Biochemist: Here are the two chains, each numbered sequentially from its first residue.
The target: MKKYLPLGSIVLLKNGTKRVMIYGRKQLQMGTDKEWDYIACLYPEGNISEEYMYLFNHDQIDKVFFVGYQDEDEKNFLEKYLLVSKDNNTPDPVSEFL
The starting nanobody: QVQLVETGGGLVQTGGSLRLSCKASGRTGSLSTMGWFRQAPGKERDFVAKIITRDSSTTYADSVKGRFTISRDNASNMVYLLMNNLKPEDTAVYYCAAINYMIVDSDDADNYQYWGQGTQVTVSS

Computed backbone of the complex, before any changes:
Amino acid sequence: MKKYLPLGSIVLLKNGTKRVMIYGRKQLQMGTDKEWDYIACLYPEGNISEEYMYLFNHDQIDKVFFVGYQDEDEKNFLEKYLLVSKDNNTPDPVSEFL
Amino acid sequence: QVQLVETGGGLVQTGGSLRLSCKASGRTGSLSTMGWFRQAPGKERDFVAKIITRDSSTTYADSVKGRFTISRDNASNMVYLLMNNLKPEDTAVYYCAAINYMIVDSDDADNYQYWGQGTQVTVSS
Repeated sequence: MKKYLPLGSIVLLKNGTKRVMIYGRKQLQMGTDKEWDYIACLYPEGNISEEYMYLFNHDQIDKVFFVGYQDEDEKNFLEKYLLVSKDNNTPDPVSEFL
Repeated sequence: QVQLVETGGGLVQTGGSLRLSCKASGRTGSLSTMGWFRQAPGKERDFVAKIITRDSSTTYADSVKGRFTISRDNASNMVYLLMNNLKPEDTAVYYCAAINYMIVDSDDADNYQYWGQGTQVTVSS
């Protein structure tokens, strides 16, 4: 069963030296058809430039330092869009909410 | 939009040396990792070496450790592969490759977004 930490979660990756903060899930790598469970930025620096963006899967997390904010909206988004499919043909959930 | 162009391939005798160069142009400021792969006839692309642009840390395939050196010139967006003590089994097309995200397992060619056209290295007996 696929699981996703909430946005804002702070983790350390296996073999990593700096913590990262998750800001995207089910992330397509631009210019490829590869999908990752997470995209993150350095913590506490934030998304200071594109070269500090991290792509990884849940099994590459060593430690969870903070579980991000969860409410009804986060749970509904998770169930409706993130847990639905394994491929990149899933509709863009942002365009459905605009 | 990153373009990679390799130079420096050629014919060399066993025990010889070559230096490959890779010029990156375009939006190169977002690149996190640059590396070299090679493909012998009838084989898949094999990892050779990579360099992390942020801290210049390097990783090598076991088959080339101690013989090959990857390096980067920050000012010119050039990446080099110095190949010493070449062997016939080093004969391959060598490809420069790059990615713009930090990816923990970046020995996998499938994770690289940008590729050069390749340069032939032939090591004669």
What is the target, and which part of it does the nanobody face?

Structural biologist: It is a DUF4176 domain-containing protein from Eubacteriales, and the sequence may be only one domain of it. The site combines a loop from Leu28 to Thr32, nearby Lys34 and Trp36, the stretch from Glu50 to Leu55, and Ile39 and Gln60. So it offers greasy and aromatic surface, two acids and a lysine. Every structure and every gain or loss we discuss is a computer estimate, not a laboratory measurement.

Biochemist: Take Gly29Ser + Met102Ile + Gln113Ala first. Position 29 is in CDR1, the other two in CDR3. What do the old residues touch?

Structural biologist: We can't say, because the starting design has no reliable predicted pose. This variant outperforms it in silico by a wide margin and becomes the best design so far. Ser29 now hydrogen-bonds to target Glu50, Ala113 sits against Gly31, and Ile102 packs against Tyr52 and Tyr54 while its backbone pairs with that of Met53 and Leu55. A greasy side chain plausibly suits those tyrosines, but the three mutations can't be ranked.

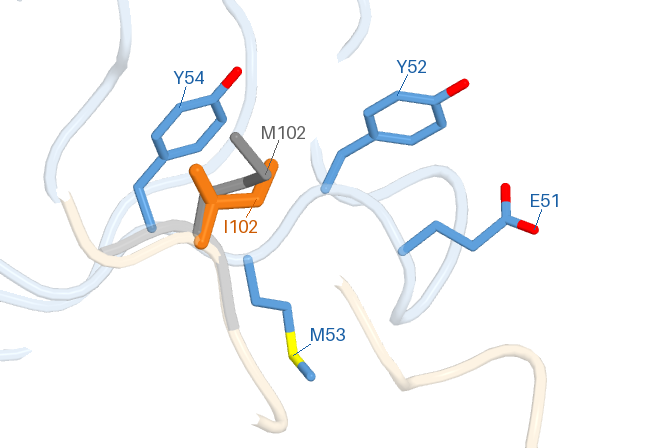
Close-up of Met102Ile, with the old side chain in gray, the new one in orange and target residues Glu51, Tyr52, Met53 and Tyr54 in blue. Dashes in these pictures mark polar contacts in a single prediction; only those that persist from model to model count as bonds in the text.

Biochemist: Next, Tyr101Phe + Asn111Ser, both in CDR3. Tyr101 packs against target Gln29, Met30, Ile39, Met53 and Leu55. Asn111 hydrogen-bonds to Gln29 through its backbone, bonds to Lys34 and rests on Trp36.

Structural biologist: Predicted binding is much weaker, so the best design so far stays. Phe101 loses only the Met30 contact, and Ser111 keeps both hydrogen bonds but not Trp36. Phenylalanine lacks tyrosine's hydroxyl and serine is smaller than asparagine; either loss may contribute.

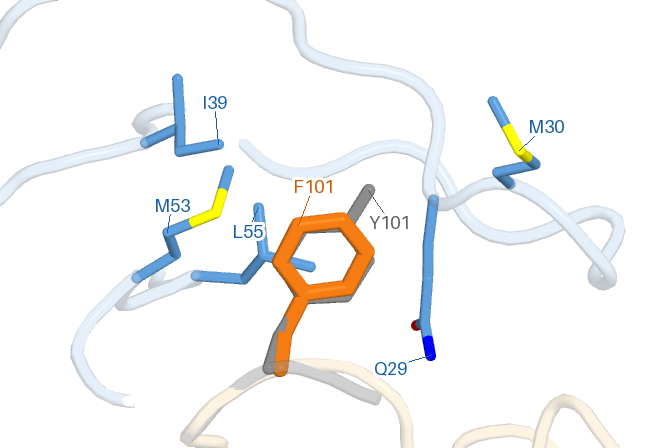
Close-up of Tyr101Phe beside target residues Gln29, Met30, Ile39, Met53 and Leu55.

Biochemist: And Arg27Tyr + Tyr101Gln? Arg27, in CDR1, forms a salt bridge with target Glu50, and Tyr101 has the same greasy surroundings as before.

Structural biologist: The calculation strongly disfavors this pair, and the pose is no longer reliable. One mutation removes a positive charge facing an acid, the other an aromatic ring from a greasy pocket. Both losses look costly, though the variant doesn't separate them.

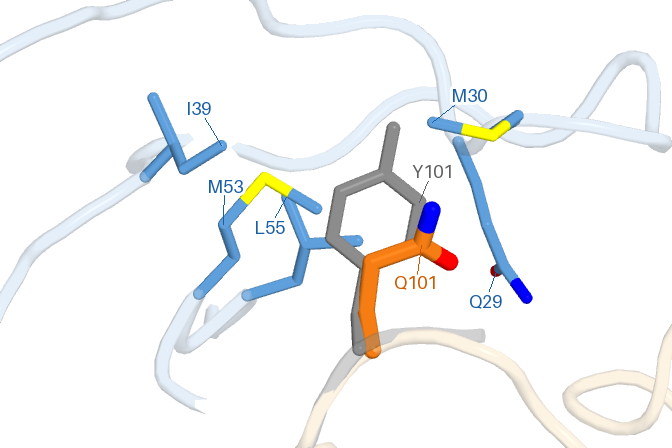
Close-up of Tyr101Gln, with target residues Gln29, Met30, Ile39, Met53 and Leu55.

Biochemist: What about Ser32Thr in CDR1 with Asp107Glu in CDR3?

Structural biologist: Neither old residue has a steady contact with the target. The pair is predicted to be helpful, and the best design so far now carries Thr32 and Glu107. Thr32 packs against target Glu51, perhaps thanks to its extra methyl group. Glu107 still touches nothing on the target, so its share is unclear.

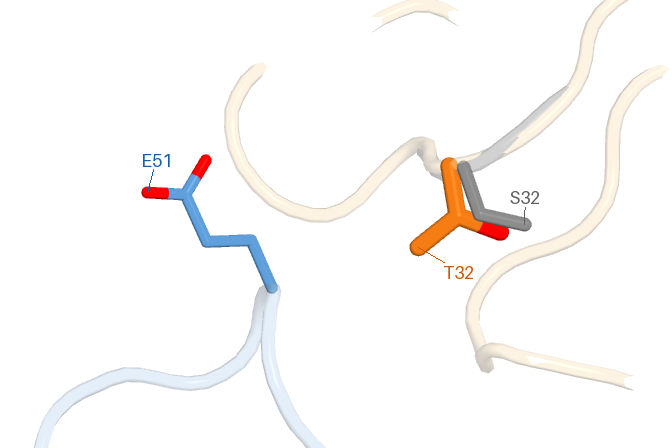
Close-up of Ser32Thr near target residue Glu51.

Biochemist: Now Arg54Lys + Tyr101Asn. Arg54, in CDR2, hydrogen-bonds to target Tyr52 and packs on it; Tyr101 fills its usual place.

Structural biologist: The predicted effect is strongly negative, and no trustworthy pose remains. Lysine keeps the positive charge, so charge alone doesn't account for the result. Asparagine has no ring to offer the greasy residues, which may matter more, but the two mutations arrive together.

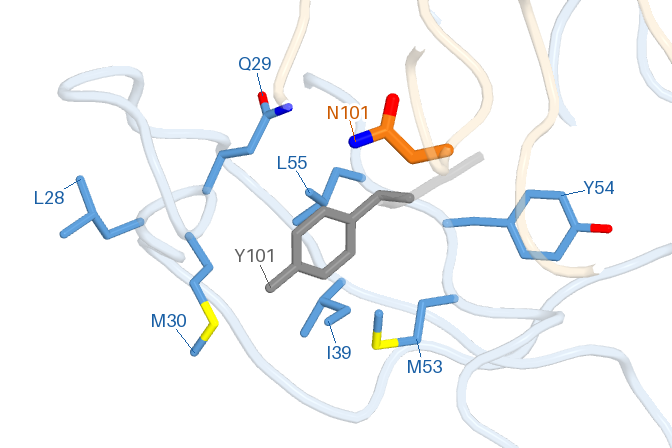
Close-up of Tyr101Asn, with target residues including Gln29, Met30, Ile39, Met53 and Leu55.

Biochemist: Does Tyr101Phe do any better alongside Asn111Trp? Asn111 now also packs on Lys34, besides its contacts with Gln29 and Trp36.

Structural biologist: No, this variant underperforms badly in silico, again without a dependable pose. Tryptophan is far bulkier than asparagine and can't replace its amide, while Phe101 again lacks the hydroxyl. Either could be responsible.

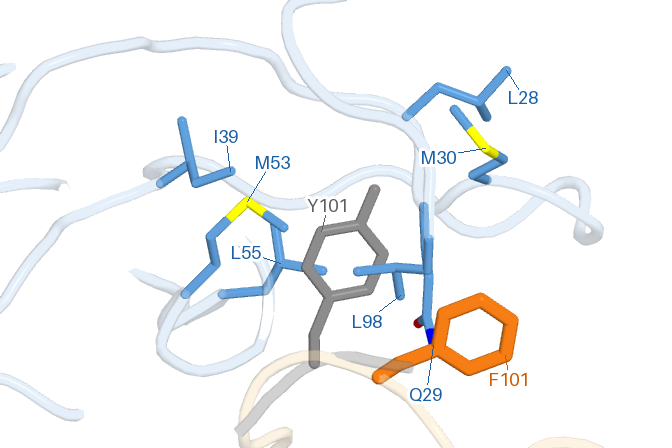
Close-up of Tyr101Phe, with target residues including Gln29, Met30, Ile39, Met53 and Leu55.

Biochemist: Then Ile102Tyr + Asp110Ser, both in CDR3. Ile102 packs between target Tyr52 and Tyr54, and Asp110 only grazes Thr32 and Lys34.

Structural biologist: Predicted binding is weaker. Tyr102 keeps its backbone pairing and adds a contact with Glu51, and Ser110 gains a hydrogen bond to Lys34. Elsewhere, though, Arg54 lets go of Tyr52, and Tyr101 loses Met30. Tyrosine's greater bulk may disturb these neighbors.

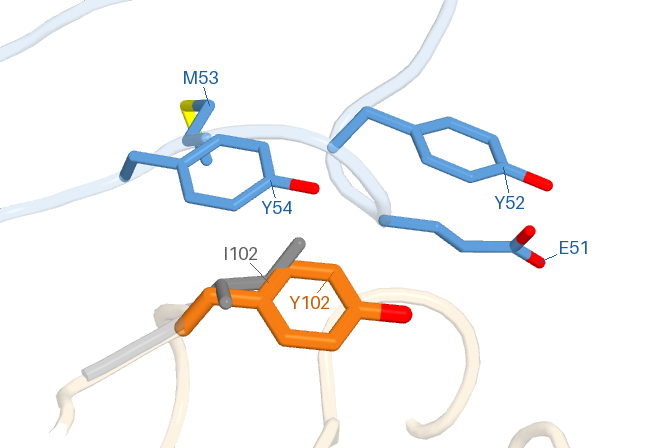
Close-up of Ile102Tyr among target residues Glu51, Tyr52, Met53 and Tyr54.

Biochemist: Consider Ile99Ser + Tyr101Phe. Ile99, at the start of CDR3, has just a slight contact with target Gln29, while Tyr101 is deeply engaged.

Structural biologist: The pair is predicted to be very harmful, and the pose becomes unreliable. Serine gives up greasy bulk and phenylalanine gives up a hydroxyl. Since Ile99 has so little contact to lose, the target contacts alone don't settle the cause.

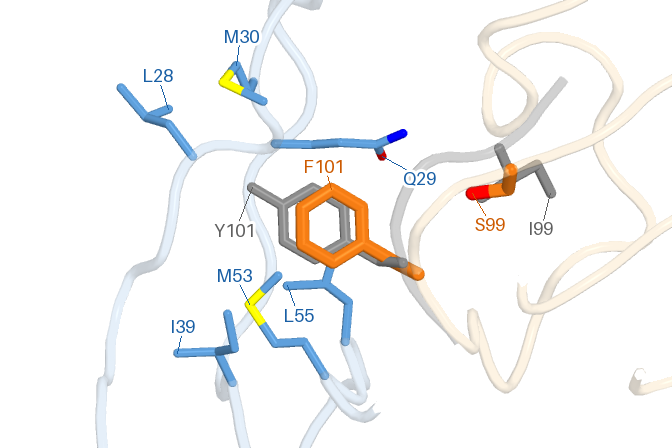
Close-up of Ile99Ser and Tyr101Phe, with target residues including Gln29, Met30, Ile39, Met53 and Leu55.

Biochemist: Ser29Arg + Tyr101Trp keeps an aromatic ring at 101 and puts a positive charge near Glu50, where Ser29 has a hydrogen bond. Does that work?

Structural biologist: The calculation strongly disfavors it, and the pose is lost. Tryptophan may simply be too large for the space Tyr101 occupies. Arg29 has a charge that should suit Glu50, yet any benefit doesn't rescue the pair.

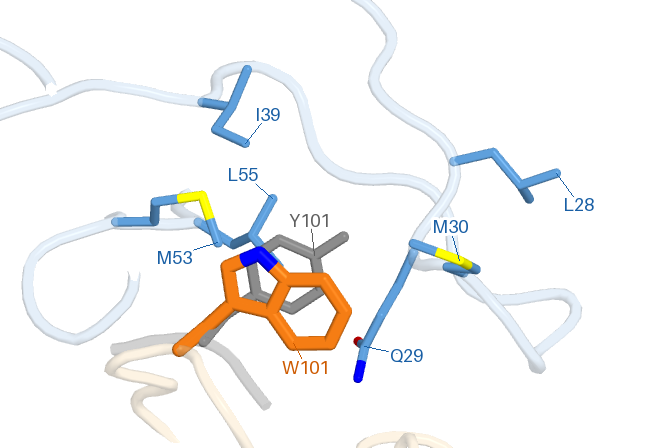
Close-up of Tyr101Trp, with target residues including Gln29, Met30, Ile39, Met53 and Leu55.

Biochemist: A gentler pair is Ile102Val + Tyr112Asn. Ile102 has its tyrosine and backbone contacts; Tyr112, also in CDR3, lightly brushes Thr32.

Structural biologist: Even so, this variant underperforms in silico. Val102 and Asn112 list the same contacts as the residues they replace, so the contacts don't explain the drop. Valine's smaller side chain may fill the space less well.

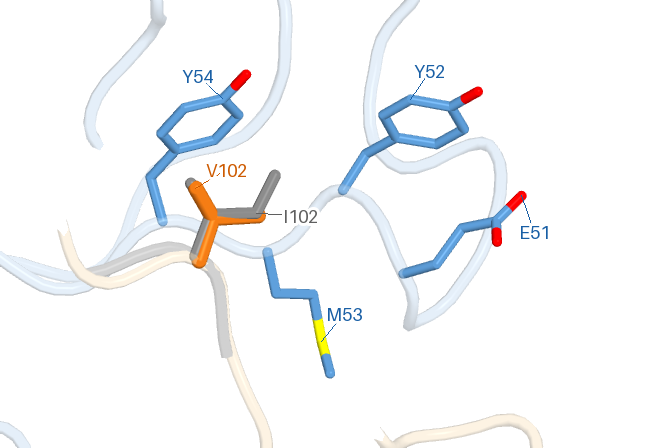
Close-up of Ile102Val among target residues Glu51, Tyr52, Met53 and Tyr54.

Biochemist: How about two leucines in CDR3, Val104Leu + Asp110Leu? Val104 has a faint contact with target Gln60, and Asp110 a faint one with Thr32 and Lys34.

Structural biologist: They are predicted to be harmless, with no real change, so the best design so far isn't replaced. Leu104 packs more fully on Gln60, and Leu110 still only skims its neighbors. These positions seem to lie at the edge of the interface.

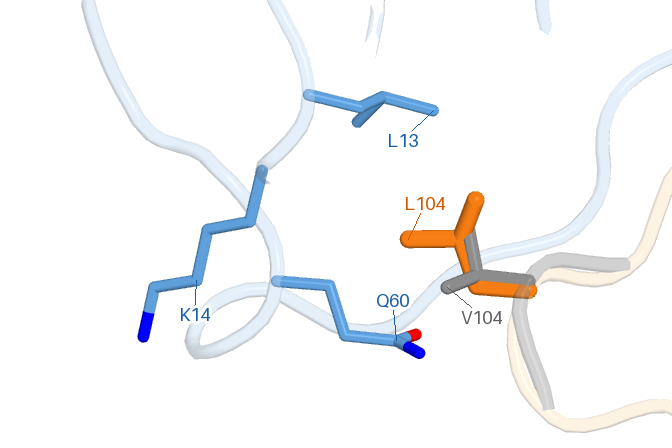
Close-up of Val104Leu, with target residues Leu13, Lys14 and Gln60.

Biochemist: Asp108Tyr + Asn111Leu looks riskier. Asp108 forms a salt bridge with target Lys34, and Asn111 bonds to both Gln29 and Lys34.

Structural biologist: Predicted binding is indeed weaker. Tyr108 has no steady contact, although Asp110 takes over the salt bridge. Leu111 keeps its backbone bond and its packing but can't replace the side chain's hydrogen bond to Lys34. Asn100 and Tyr101 also lose contacts with Met30, so the cause may be shared.

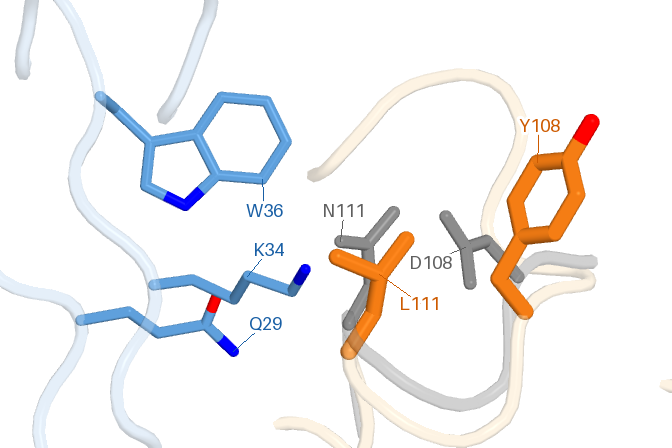
Close-up of Asp108Tyr and Asn111Leu near target residues Gln29, Lys34 and Trp36.

Biochemist: Now three together: Ile52Arg + Arg54Ile in CDR2, and Asn100Gln in CDR3. Ile52 touches nothing steadily, Arg54 holds Tyr52, and the Asn100 side chain hydrogen-bonds to the backbone of target Met30.

Structural biologist: The predicted effect is strongly negative. Arg52 finds no partner, Ile54 packs on Tyr52 without the hydrogen bond, and Gln100 sits on Met53 instead of bonding to Met30. Ser29 loses Glu50 too. Lost polar contacts are a likely factor, but three mutations share the blame.

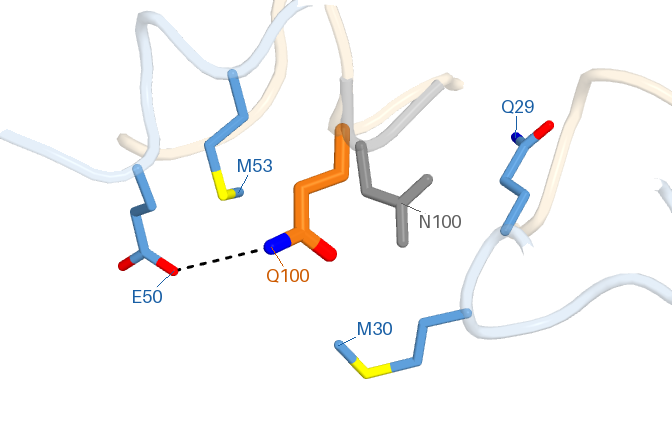
Close-up of Asn100Gln, with target residues Gln29, Met30, Glu50 and Met53.

Biochemist: And Arg54Met + Asn100Glu, starting from those same contacts with Tyr52 and Met30?

Structural biologist: It is predicted to be very harmful. Met54 still packs on Tyr52 but can't replace the hydrogen bond, and Glu100 ends up near target Glu50. Two negative charges that close should repel, which probably hurts. Contacts by Ser29 and Tyr101 weaken as well.

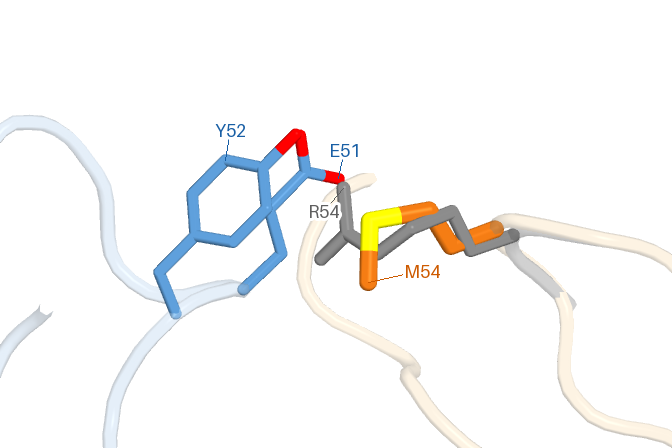
Close-up of Arg54Met beside target residues Glu51 and Tyr52.

Biochemist: Ser106Asp + Ala109Pro lies in a part of CDR3 where neither old residue steadily touches the target. Does it matter at all?

Structural biologist: It does: the calculation favors the pair, and Asp106 and Pro109 join the best design so far. Neither new residue touches the target either, so the contacts leave the gain unexplained. Proline restricts a backbone, so a steadier loop is possible, but that is only a guess.

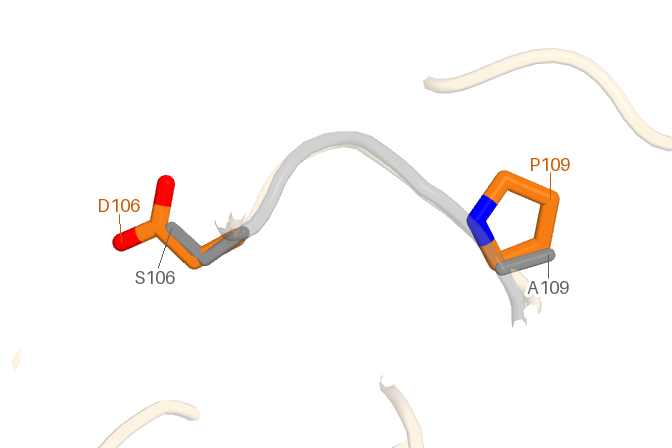
Close-up of Ser106Asp and Ala109Pro, with no target residue near enough to be drawn.

Biochemist: Arg27His + Ser56Asp returns to the salt bridge with Glu50. Ser56, in CDR2, has no steady contact.

Structural biologist: The predicted effect is neutral, and the mutations aren't carried forward. His27 hydrogen-bonds to Glu50 and packs on it, which may make up for the lost salt bridge and for a contact that Ser30 gives up. Asp56 remains clear of the target.

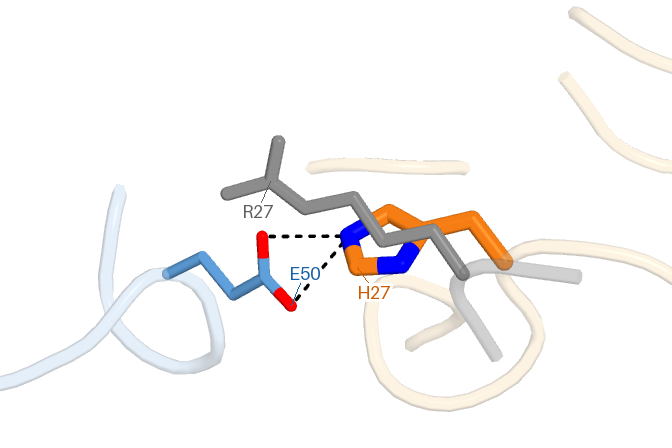
Close-up of Arg27His facing target residue Glu50.

Biochemist: What happens with Asp110Ala + Asn111Gly? Asp110 just reaches Lys34; Asn111 has its two hydrogen bonds and Trp36.

Structural biologist: The variant is predicted to bind less well. Gly111 keeps the backbone bond to Gln29, but with no side chain it loses Lys34 and Trp36. That probably outweighs new contacts from Val104 to Gln60 and Asp105 to Lys34. Ala110 still touches only lightly.

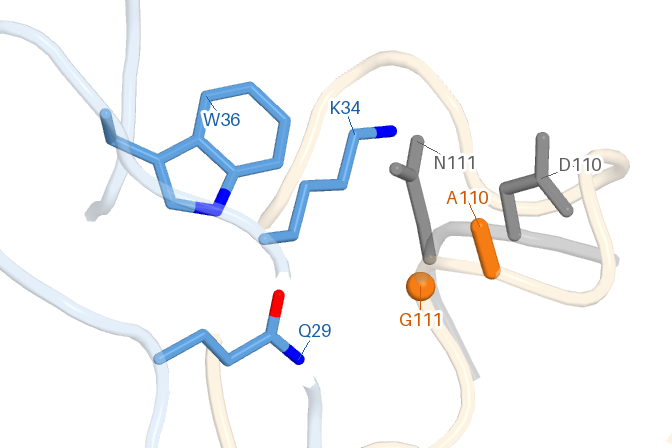
Close-up of Asp110Ala and Asn111Gly, with target residues Gln29, Lys34 and Trp36.

Biochemist: Ile103Val + Asp105Phe, then. Ile103 packs on target Trp36 and Leu55, and Asp105 barely meets Gln60.

Structural biologist: Predicted binding is much weaker, even though Val103 keeps both partners and Phe105 and Val104 now pack on Gln60. The listed contacts don't account for this. Valine's smaller size and a greasy ring beside a polar glutamine are both possible factors.

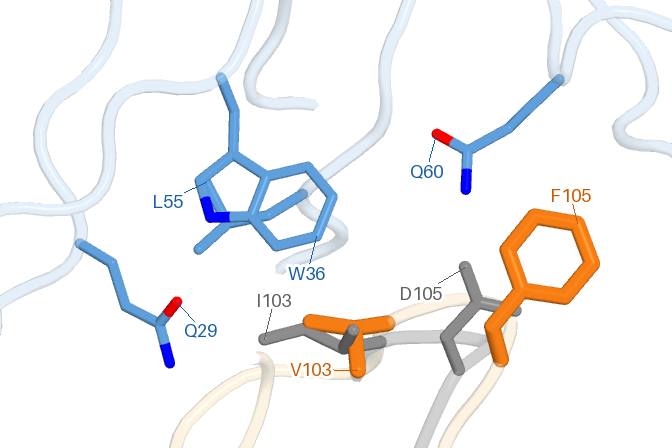
Close-up of Ile103Val and Asp105Phe, with target residues Gln29, Trp36, Leu55 and Gln60.

Biochemist: And Ile99Gln + Asn100Gln? Ile99 grazes Gln29, while Asn100 hydrogen-bonds to Gln29 and to the backbone of Met30.

Structural biologist: This too is strongly disfavored by the calculation. Gln99 touches Gln29 as lightly as before, but Gln100 swaps both hydrogen bonds for packing on Met53. A new salt bridge from Asp108 to Lys34 doesn't compensate. The longer side chain at 100 seems a poor substitute, though Gln99 may contribute.

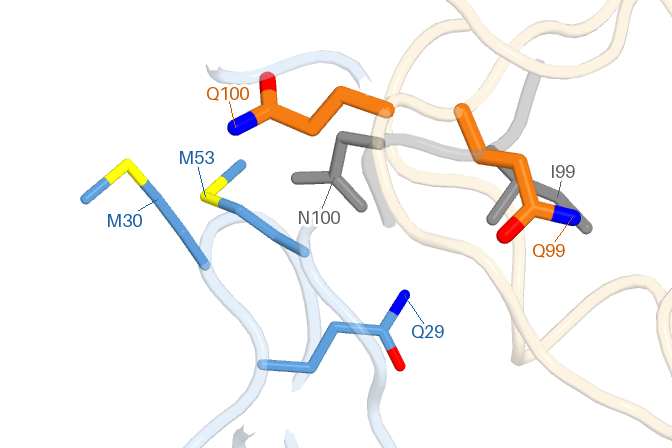
Close-up of Ile99Gln and Asn100Gln, with target residues Gln29, Met30 and Met53.

Biochemist: Which design comes out on top?

Structural biologist: The one carrying Gly29Ser, Ser32Thr, Met102Ile, Ser106Asp, Asp107Glu, Ala109Pro and Gln113Ala. It is predicted to bind far better than the starting nanobody, and its modelled interface is confident.
The final design: QVQLVETGGGLVQTGGSLRLSCKASGRTSSLTTMGWFRQAPGKERDFVAKIITRDSSTTYADSVKGRFTISRDNASNMVYLLMNNLKPEDTAVYYCAAINYIIVDDEDPDNYAYWGQGTQVTVSS

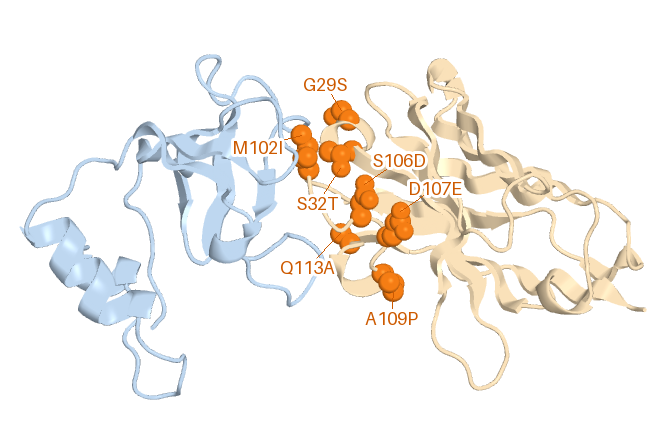
The whole final complex, with the target in pale blue, the nanobody in pale orange and the side chains that differ from the start as orange spheres.

Biochemist: So what does this target want from a binder?

Structural biologist: The predictions favor a CDR3 that does most of the work. Tyr101 is its center: phenylalanine, tryptophan, glutamine and asparagine all fare much worse there, though always with a second mutation. The greasy patch around Met30, Ile39, Met53 and Leu55 seems to want an aromatic ring of tyrosine's size with its hydroxyl. Ile102 suits Tyr52 and Tyr54; the pairs with valine or tyrosine there both lose ground. Ile103 covers Trp36 and Leu55, but its one replacement is tied to Asp105Phe.

Biochemist: And the polar positions?

Structural biologist: Asn100 appears to need a short, neutral amide, since glutamine loses its hydrogen bonds and glutamate brings a like charge near Glu50. Asn111 combines a hydrogen bond to Lys34 with packing on Trp36, and none of serine, tryptophan, leucine or glycine appears in a successful variant. Arg54 looks valuable against Tyr52, as every variant replacing it does much worse. Near Glu50 and Glu51, CDR1 does well with Ser29, Thr32 and a side chain at 27 that can bond to an acid, either arginine or histidine.

Biochemist: What should a designer avoid?

Structural biologist: The predictions speak against extra negative charge near Glu50, and against trading Tyr101 for a merely similar residue. They also warn against counting contacts, because some variants gain them and still do worse. Positions 104 and 110 tolerate leucine, so they offer more freedom. Most mutations were tested in company, so single changes at 54, 100, 101 and 111 would sharpen these lessons most.